A binder for this site on the large ribosomal subunit protein bL28 of Rickettsia typhi faced a problem of mixed chemistry. Along the target's C-terminal helix and the neighbouring loop and strand, hydrophobic side chains lay among charged ones, and covering the former risked stripping water from the latter without offering them partners.

Target sequence: MSRKCELTGVSVLYGNNVSHSQRKTRRRFEPNLRSVKFRSDITDEVYRLSVNARCIRSVEKAGGFDEYILKANNDVLSSTARAIKQKIIDIKAVESL

Starting minibinder, 63 residues with two helices: QRRRELSPEDRRDIRELKAFLREFYKENMGADGPDSEEARAEYRAIIDEVAARIRARRARRAQ

Every structure described here, like every gain, loss or lack of change in binding, was a computational estimate rather than a measurement. Each trial mutated the working design, meaning the best binder so far, and was judged against it.

## Trial 1: Leu21

The mutation p.Leu21Met replaced a helix 1 leucine that rested against target Lys87. The predicted verdict was improved binding, and the mutation was kept. Met21 retained that contact and also reached target Ile91, probably because its unbranched, flexible side chain extended farther.

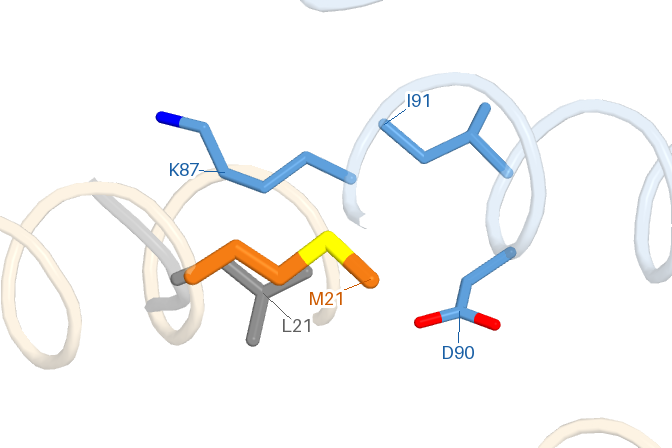
The p.Leu21Met site, with the old side chain gray, the new one orange, and target Lys87, Asp90 and Ile91 blue. Dashes in these pictures mark polar contacts in a single prediction; some don't hold up in repeat predictions, and the text doesn't count them.

## Trial 2: Glu16, Tyr43, Arg58

This trial combined p.Glu16Arg, p.Tyr43His and p.Arg58Lys. Glu16 in helix 1 had no steady partner; in helix 2, Tyr43 hydrogen-bonded to target Asp90, and Arg58 to the backbone of target Leu97. Predicted affinity sank far below that of the working design. Arg16 stayed free and Lys58 preserved the arginine's contacts, but His43 only grazed Asp90, making it the likeliest cause.

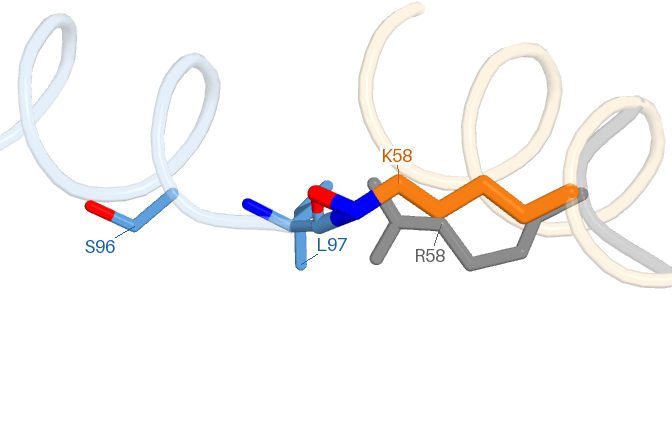
The p.Arg58Lys site beside target Ser96 and Leu97.

## Trial 3: Tyr25, Asp32

The mutations p.Tyr25Ala and p.Asp32Tyr replaced a helix 1 ring covering target Ala83 and Lys87 and a loop residue touching target Ser79. The computed effect was a reduction in binding. Ala25 lost contact, while Tyr32 met target Tyr47, Arg48, Leu49, Thr80, Ile84 and Lys87. The binder shifted and its Tyr43 hydrogen bond broke, losses that the new contacts apparently did not repay.

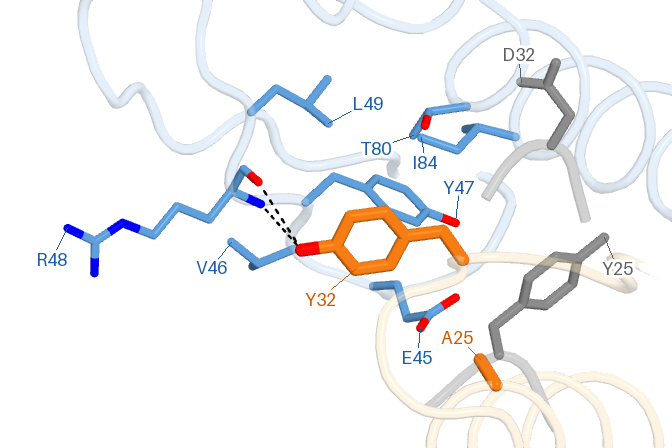
The p.Asp32Tyr and p.Tyr25Ala sites, with the old binder overlaid on the new pose, near target Tyr47, Arg48, Leu49, Thr80 and Ile84.

## Trial 4: Met21, Tyr25, Gly30

Here p.Met21Arg and p.Tyr25Phe changed residues lying against target Lys87, and p.Gly30Asn a loop glycine whose backbone hydrogen-bonded to target Ser79. The modelled verdict was greatly reduced binding. No reliable pose emerged, so contacts offered no explanation, although Arg21 may have been repelled by Lys87.

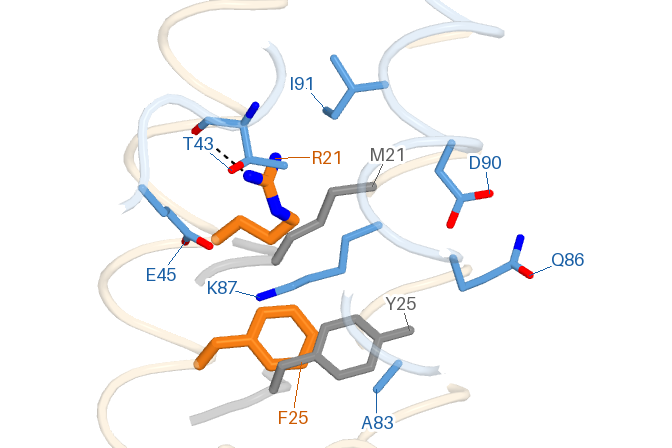
The p.Met21Arg and p.Tyr25Phe sites near target Ala83, Lys87 and Ile91.

## Trial 5: Gly30, Asp32, Ile54

The loop mutations p.Gly30Ser and p.Asp32Trp altered contacts with target Ser79, while p.Ile54Asn replaced a helix 2 neighbour of target Leu97. Expected affinity fell far below the working design's. Both loop residues disengaged, Asn54 hydrogen-bonded to the backbone of target Val94 instead, and binder Arg55 left Leu97. Loosening at both ends of the interface plausibly contributed.

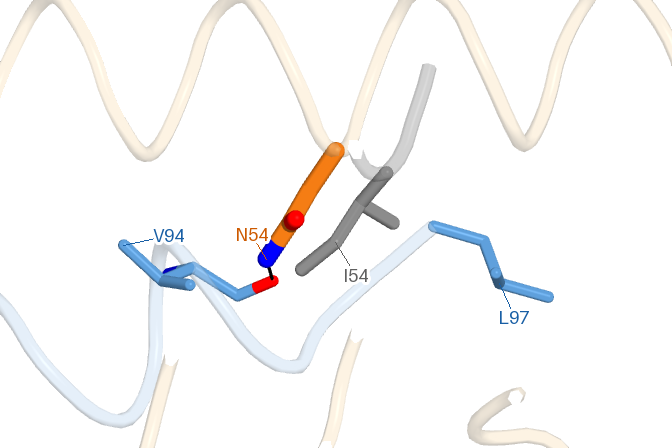
The p.Ile54Asn site beside target Val94 and Leu97.

## Trial 6: Lys18, Arg22, Tyr25

Helix 1 received p.Lys18Tyr, p.Arg22His and p.Tyr25Ser. Lys18 had formed salt bridges with target Asp44 and Glu95, hydrogen-bonded to the target's Ile42 backbone and leaned on its Ile91; Arg22 had touched target Glu45, and Tyr25 target Ala83 and Lys87. The predicted effect was a large reduction in binding. The binder could not be placed confidently, perhaps because positive charges facing acidic residues vanished along with the ring at position 25.

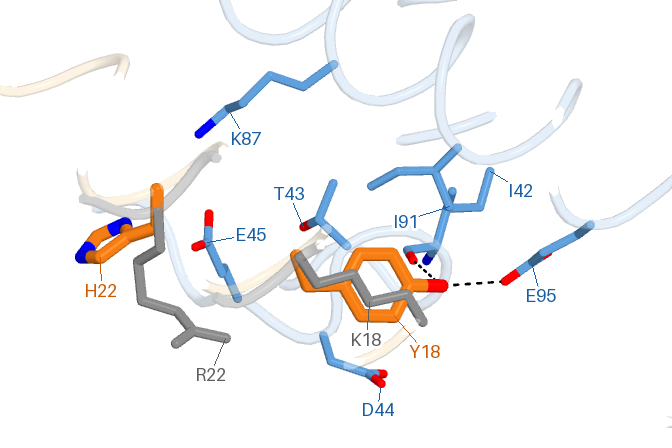
The p.Lys18Tyr and p.Arg22His sites near target Ile42, Asp44, Glu45 and Glu95.

## Trial 7: Tyr43

Applied alone, p.Tyr43His replaced the tyrosine hydrogen-bonded to target Asp90. The computed verdict was much weaker binding. His43 scarcely reached the aspartate, probably being too short to stand in for the phenolic hydroxyl. This mutation could therefore have sufficed for the loss in trial 2.

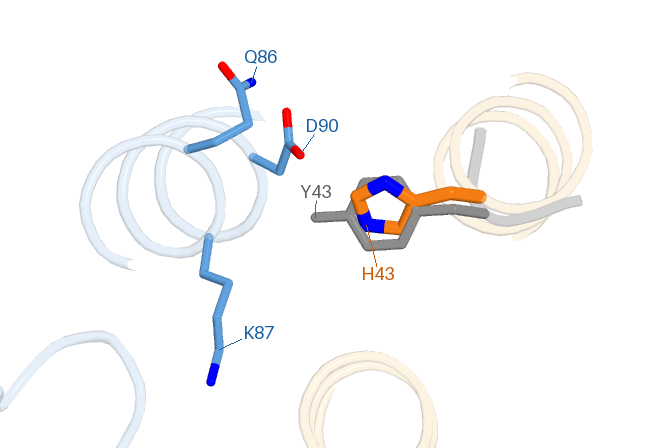
The p.Tyr43His site beside target Gln86, Lys87 and Asp90.

## Trial 8: Gly30, Ala31

The loop mutations p.Gly30Tyr and p.Ala31Ser replaced the glycine bonded to target Ser79 and an alanine that brushed it. Predicted affinity stayed about level, and neither was kept. Tyr30 made no steady contact and Ser31 remained marginal, suggesting that the glycine's hydrogen bond was dispensable.

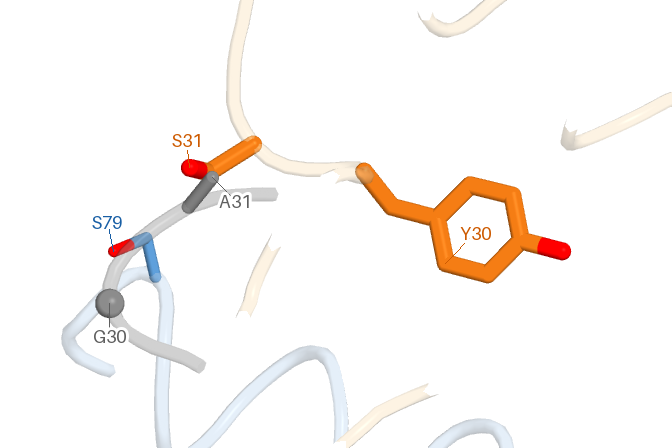
The p.Gly30Tyr and p.Ala31Ser sites near target Ser79, with the old binder overlaid on the new pose.

## Trial 9: Ile14, Leu17

In helix 1, p.Ile14Arg replaced a residue nestled against target Val94 and Glu95, and p.Leu17Tyr one that skimmed Val94. The modelled effect was a large loss of binding. No dependable pose remained; a charge or added bulk beside the valine may have been poorly tolerated.

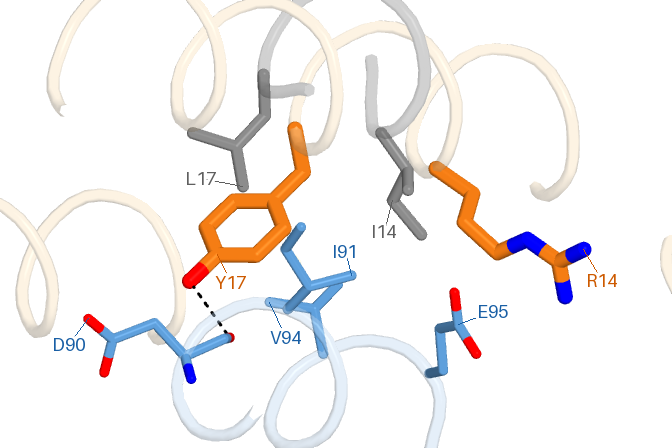
The p.Ile14Arg and p.Leu17Tyr sites near target Ile91, Val94 and Glu95.

## Trial 10: Ile14

The single mutation p.Ile14Phe enlarged the side chain touching target Val94 and Glu95. The predicted verdict was reduced binding. Phe14 kept those contacts and added target Ile91, so lost contact was not the explanation; the rigid ring perhaps fitted less comfortably.

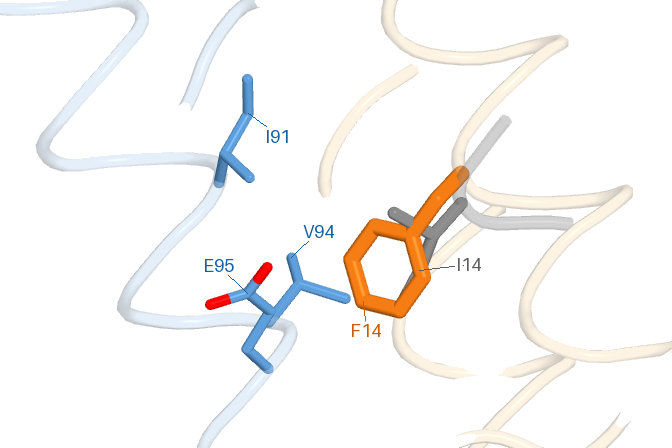
The p.Ile14Phe site beside target Ile91, Val94 and Glu95.

## Trial 11: Arg2, Ile14, Gly33

Next, p.Ile14Val shortened the same side chain, accompanied by p.Arg2Gly at a free N-terminal position and p.Gly33Asn at a loop residue grazing target Ala83. Computed affinity dropped below the working design's. Val14 kept target Glu95 but lost Val94, while Gly2 and Asn33 had no steady partners. Poorer hydrophobic packing was a plausible cause, though not an isolated one.

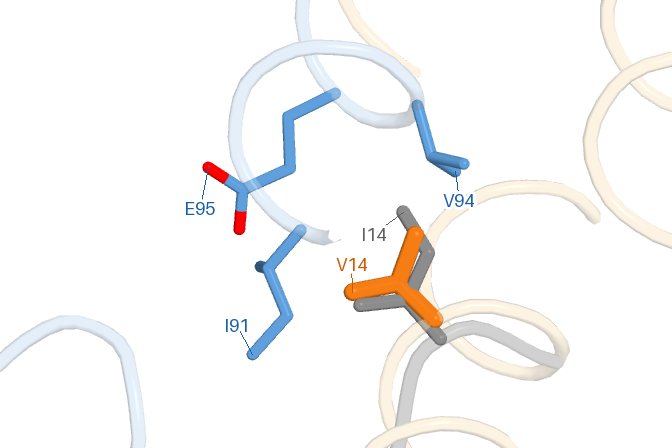
The p.Ile14Val site beside target Ile91, Val94 and Glu95.

## Trial 12: Ala31, Pro34

The loop received p.Ala31Asp, where alanine brushed target Ser79, and p.Pro34Leu, where proline had no lasting contact. The predicted effect was an improvement in binding, and both were carried forward. The Asp31 backbone hydrogen-bonded to Ser79, and Leu34 stayed free. Binder Met29 gained target Ala83, although binder Ile47 lost target Asp90. Either mutation might have helped the loop settle against the target.

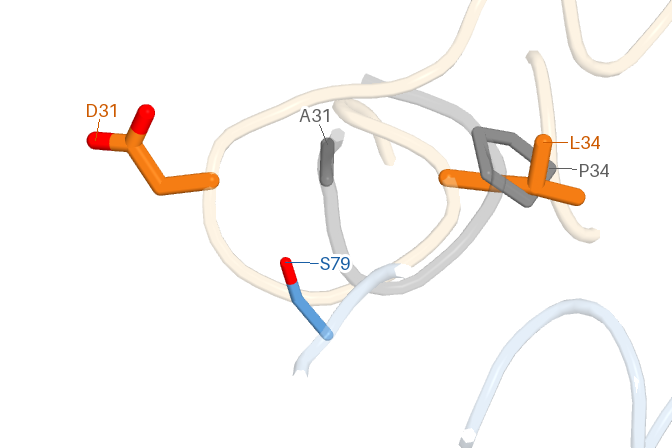
The p.Ala31Asp and p.Pro34Leu sites near target Ser79.

## Trial 13: Arg55

In helix 2, p.Arg55Met replaced an arginine lying against target Leu97. The modelled verdict was essentially unchanged binding, and arginine was retained. Met55 made the same contact, suggesting that it depended on the side chain's nonpolar stretch more than on charge.

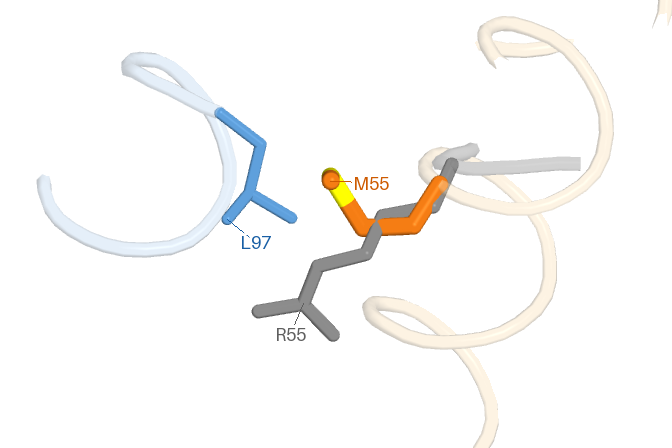
The p.Arg55Met site beside target Leu97.

## Trial 14: Leu17, Tyr25, Met29

This trial joined p.Leu17Glu, p.Tyr25Leu and p.Met29Gln. Leu17 had skimmed target Val94, Tyr25 had covered target Ala83 and Lys87, and the loop's Met29 had touched target Ser79 and Ala83. Expected affinity sank far below the working design's. No trustworthy pose was found, possibly because the binding face had lost too much nonpolar surface.

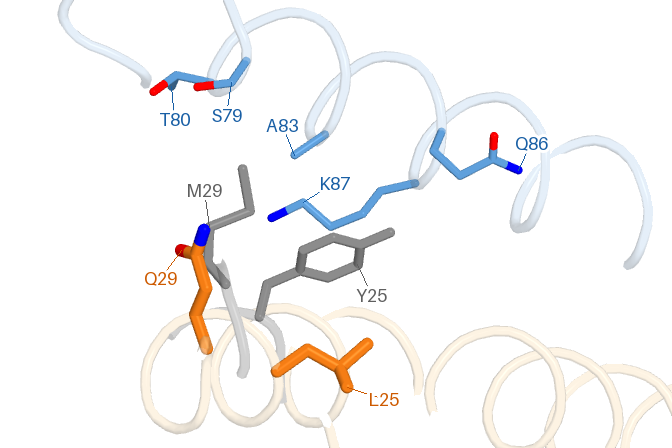
The p.Tyr25Leu and p.Met29Gln sites, with the variant overlaid on the earlier pose, near target Ser79, Ala83 and Lys87.

## Trial 15: Arg2, Ser36, Ile46

The loop mutations p.Arg2Pro and p.Ser36Thr, with p.Ile46Arg in helix 2, all affected residues lacking steady target contacts. The computed effect was an improvement in binding, and all three entered the working design. The new residues also stayed free, but binder Leu6 and Ile47 regained contact with target Glu95 and Asp90, respectively. The benefit was presumably indirect.

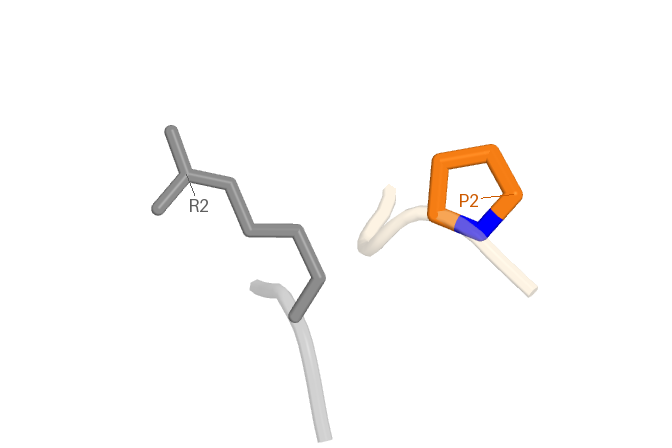
The p.Arg2Pro site, with the old binder overlaid on the new pose and no target residue near enough to draw.

## Trial 16: Arg22, Tyr43

The mutations p.Arg22Asn and p.Tyr43Trp replaced partners of target Glu45 and Asp90, respectively. The predicted verdict was sharply reduced binding. Nevertheless, Asn22 hydrogen-bonded to target Glu45 and Lys87, and Trp43 bonded to Asp90 while touching Lys87; binder Met29 lost target Ser79. These contacts explained the drop poorly, though the missing charge or bulkier ring may have mattered.

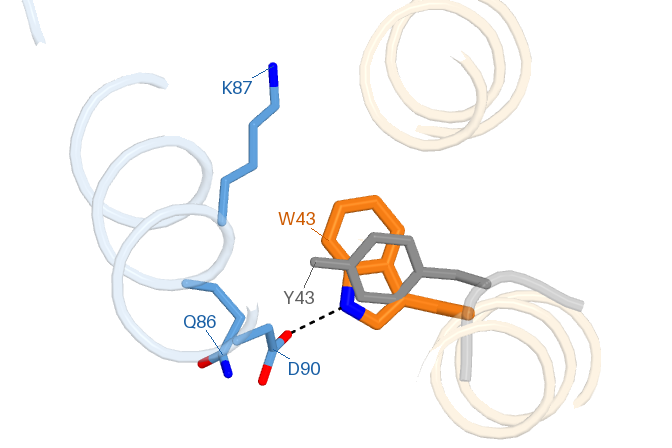
The p.Tyr43Trp site beside target Gln86, Lys87 and Asp90.

## Trial 17: Ile14, Lys18

Here p.Ile14Arg and p.Lys18Trp replaced the isoleucine against target Val94 and Glu95 and the lysine engaging target Ile42, Asp44 and Ile91. Modelled affinity fell far below the working design's. The binder's placement became uncertain, as it had whenever Arg14 was introduced or Lys18 removed, so either change could have been responsible.

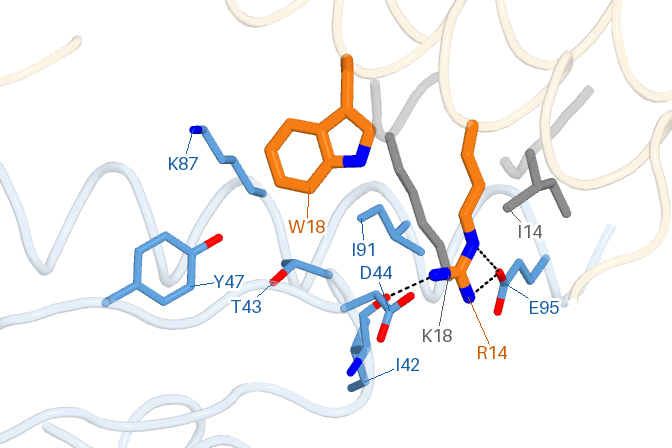
The p.Lys18Trp and p.Ile14Arg sites near target Ile42, Asp44, Ile91 and Glu95.

## Trial 18: Pro2

The reversion p.Pro2Arg replaced a proline with no steady target contact. The predicted effect on binding was about neutral, and proline stayed. Arg2 was likewise unengaged, suggesting that the gain in trial 15 came from p.Ser36Thr, p.Ile46Arg or both.

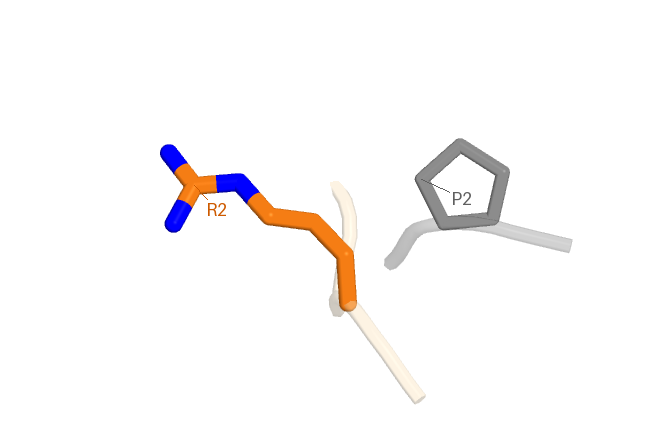
The p.Pro2Arg site, with no target residue near enough to draw.

## The resulting design

The best design overall came from trial 15 and was predicted to bind far better than the starting one. It carried p.Arg2Pro, p.Leu21Met, p.Ala31Asp, p.Pro34Leu, p.Ser36Thr and p.Ile46Arg.

Final sequence: QPRRELSPEDRRDIRELKAFMREFYKENMGDDGLDTEEARAEYRARIDEVAARIRARRARRAQ

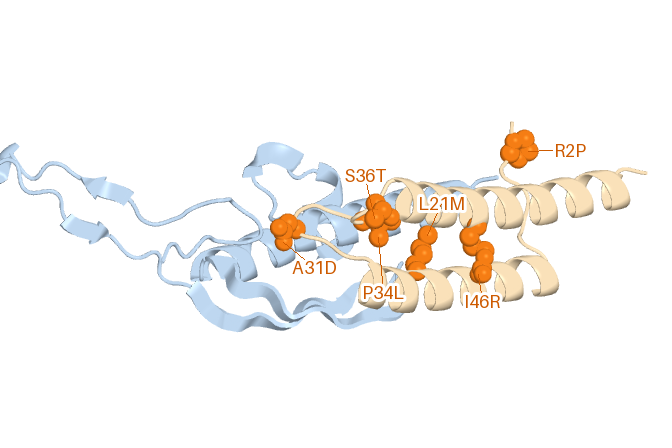
The final complex, with the target pale blue, the binder pale orange and the changed side chains as orange spheres.

On binder helix 1, the predictions favored a medium-sized aliphatic residue at position 14 against target Val94, and a flexible methionine at 21 spanning target Lys87 and Ile91. They also supported keeping Lys18 and Arg22 opposite target Asp44 and Glu45, and Tyr25 over target Ala83 and Lys87, although these were changed only in combinations. On helix 2, they favored tyrosine at 43 for target Asp90, with nonpolar packing from Ile54 and either arginine or methionine at 55 against target Leu97. The preferred loop placed Met29 and the Asp31 backbone against target Ser79. The confidently modelled final interface also held salt bridges from binder Asp32 to target Arg82 and from binder Arg44 to target Asp90, neither tested alone.

The predictions disfavored histidine at binder position 43 and phenylalanine at 14, along with combinations that put charges at 14, 17 or 21 or removed Lys18 or Tyr25. Extra contacts did not reliably help: the favored designs preserved the match of size and charge at the centre while varying the residues around it.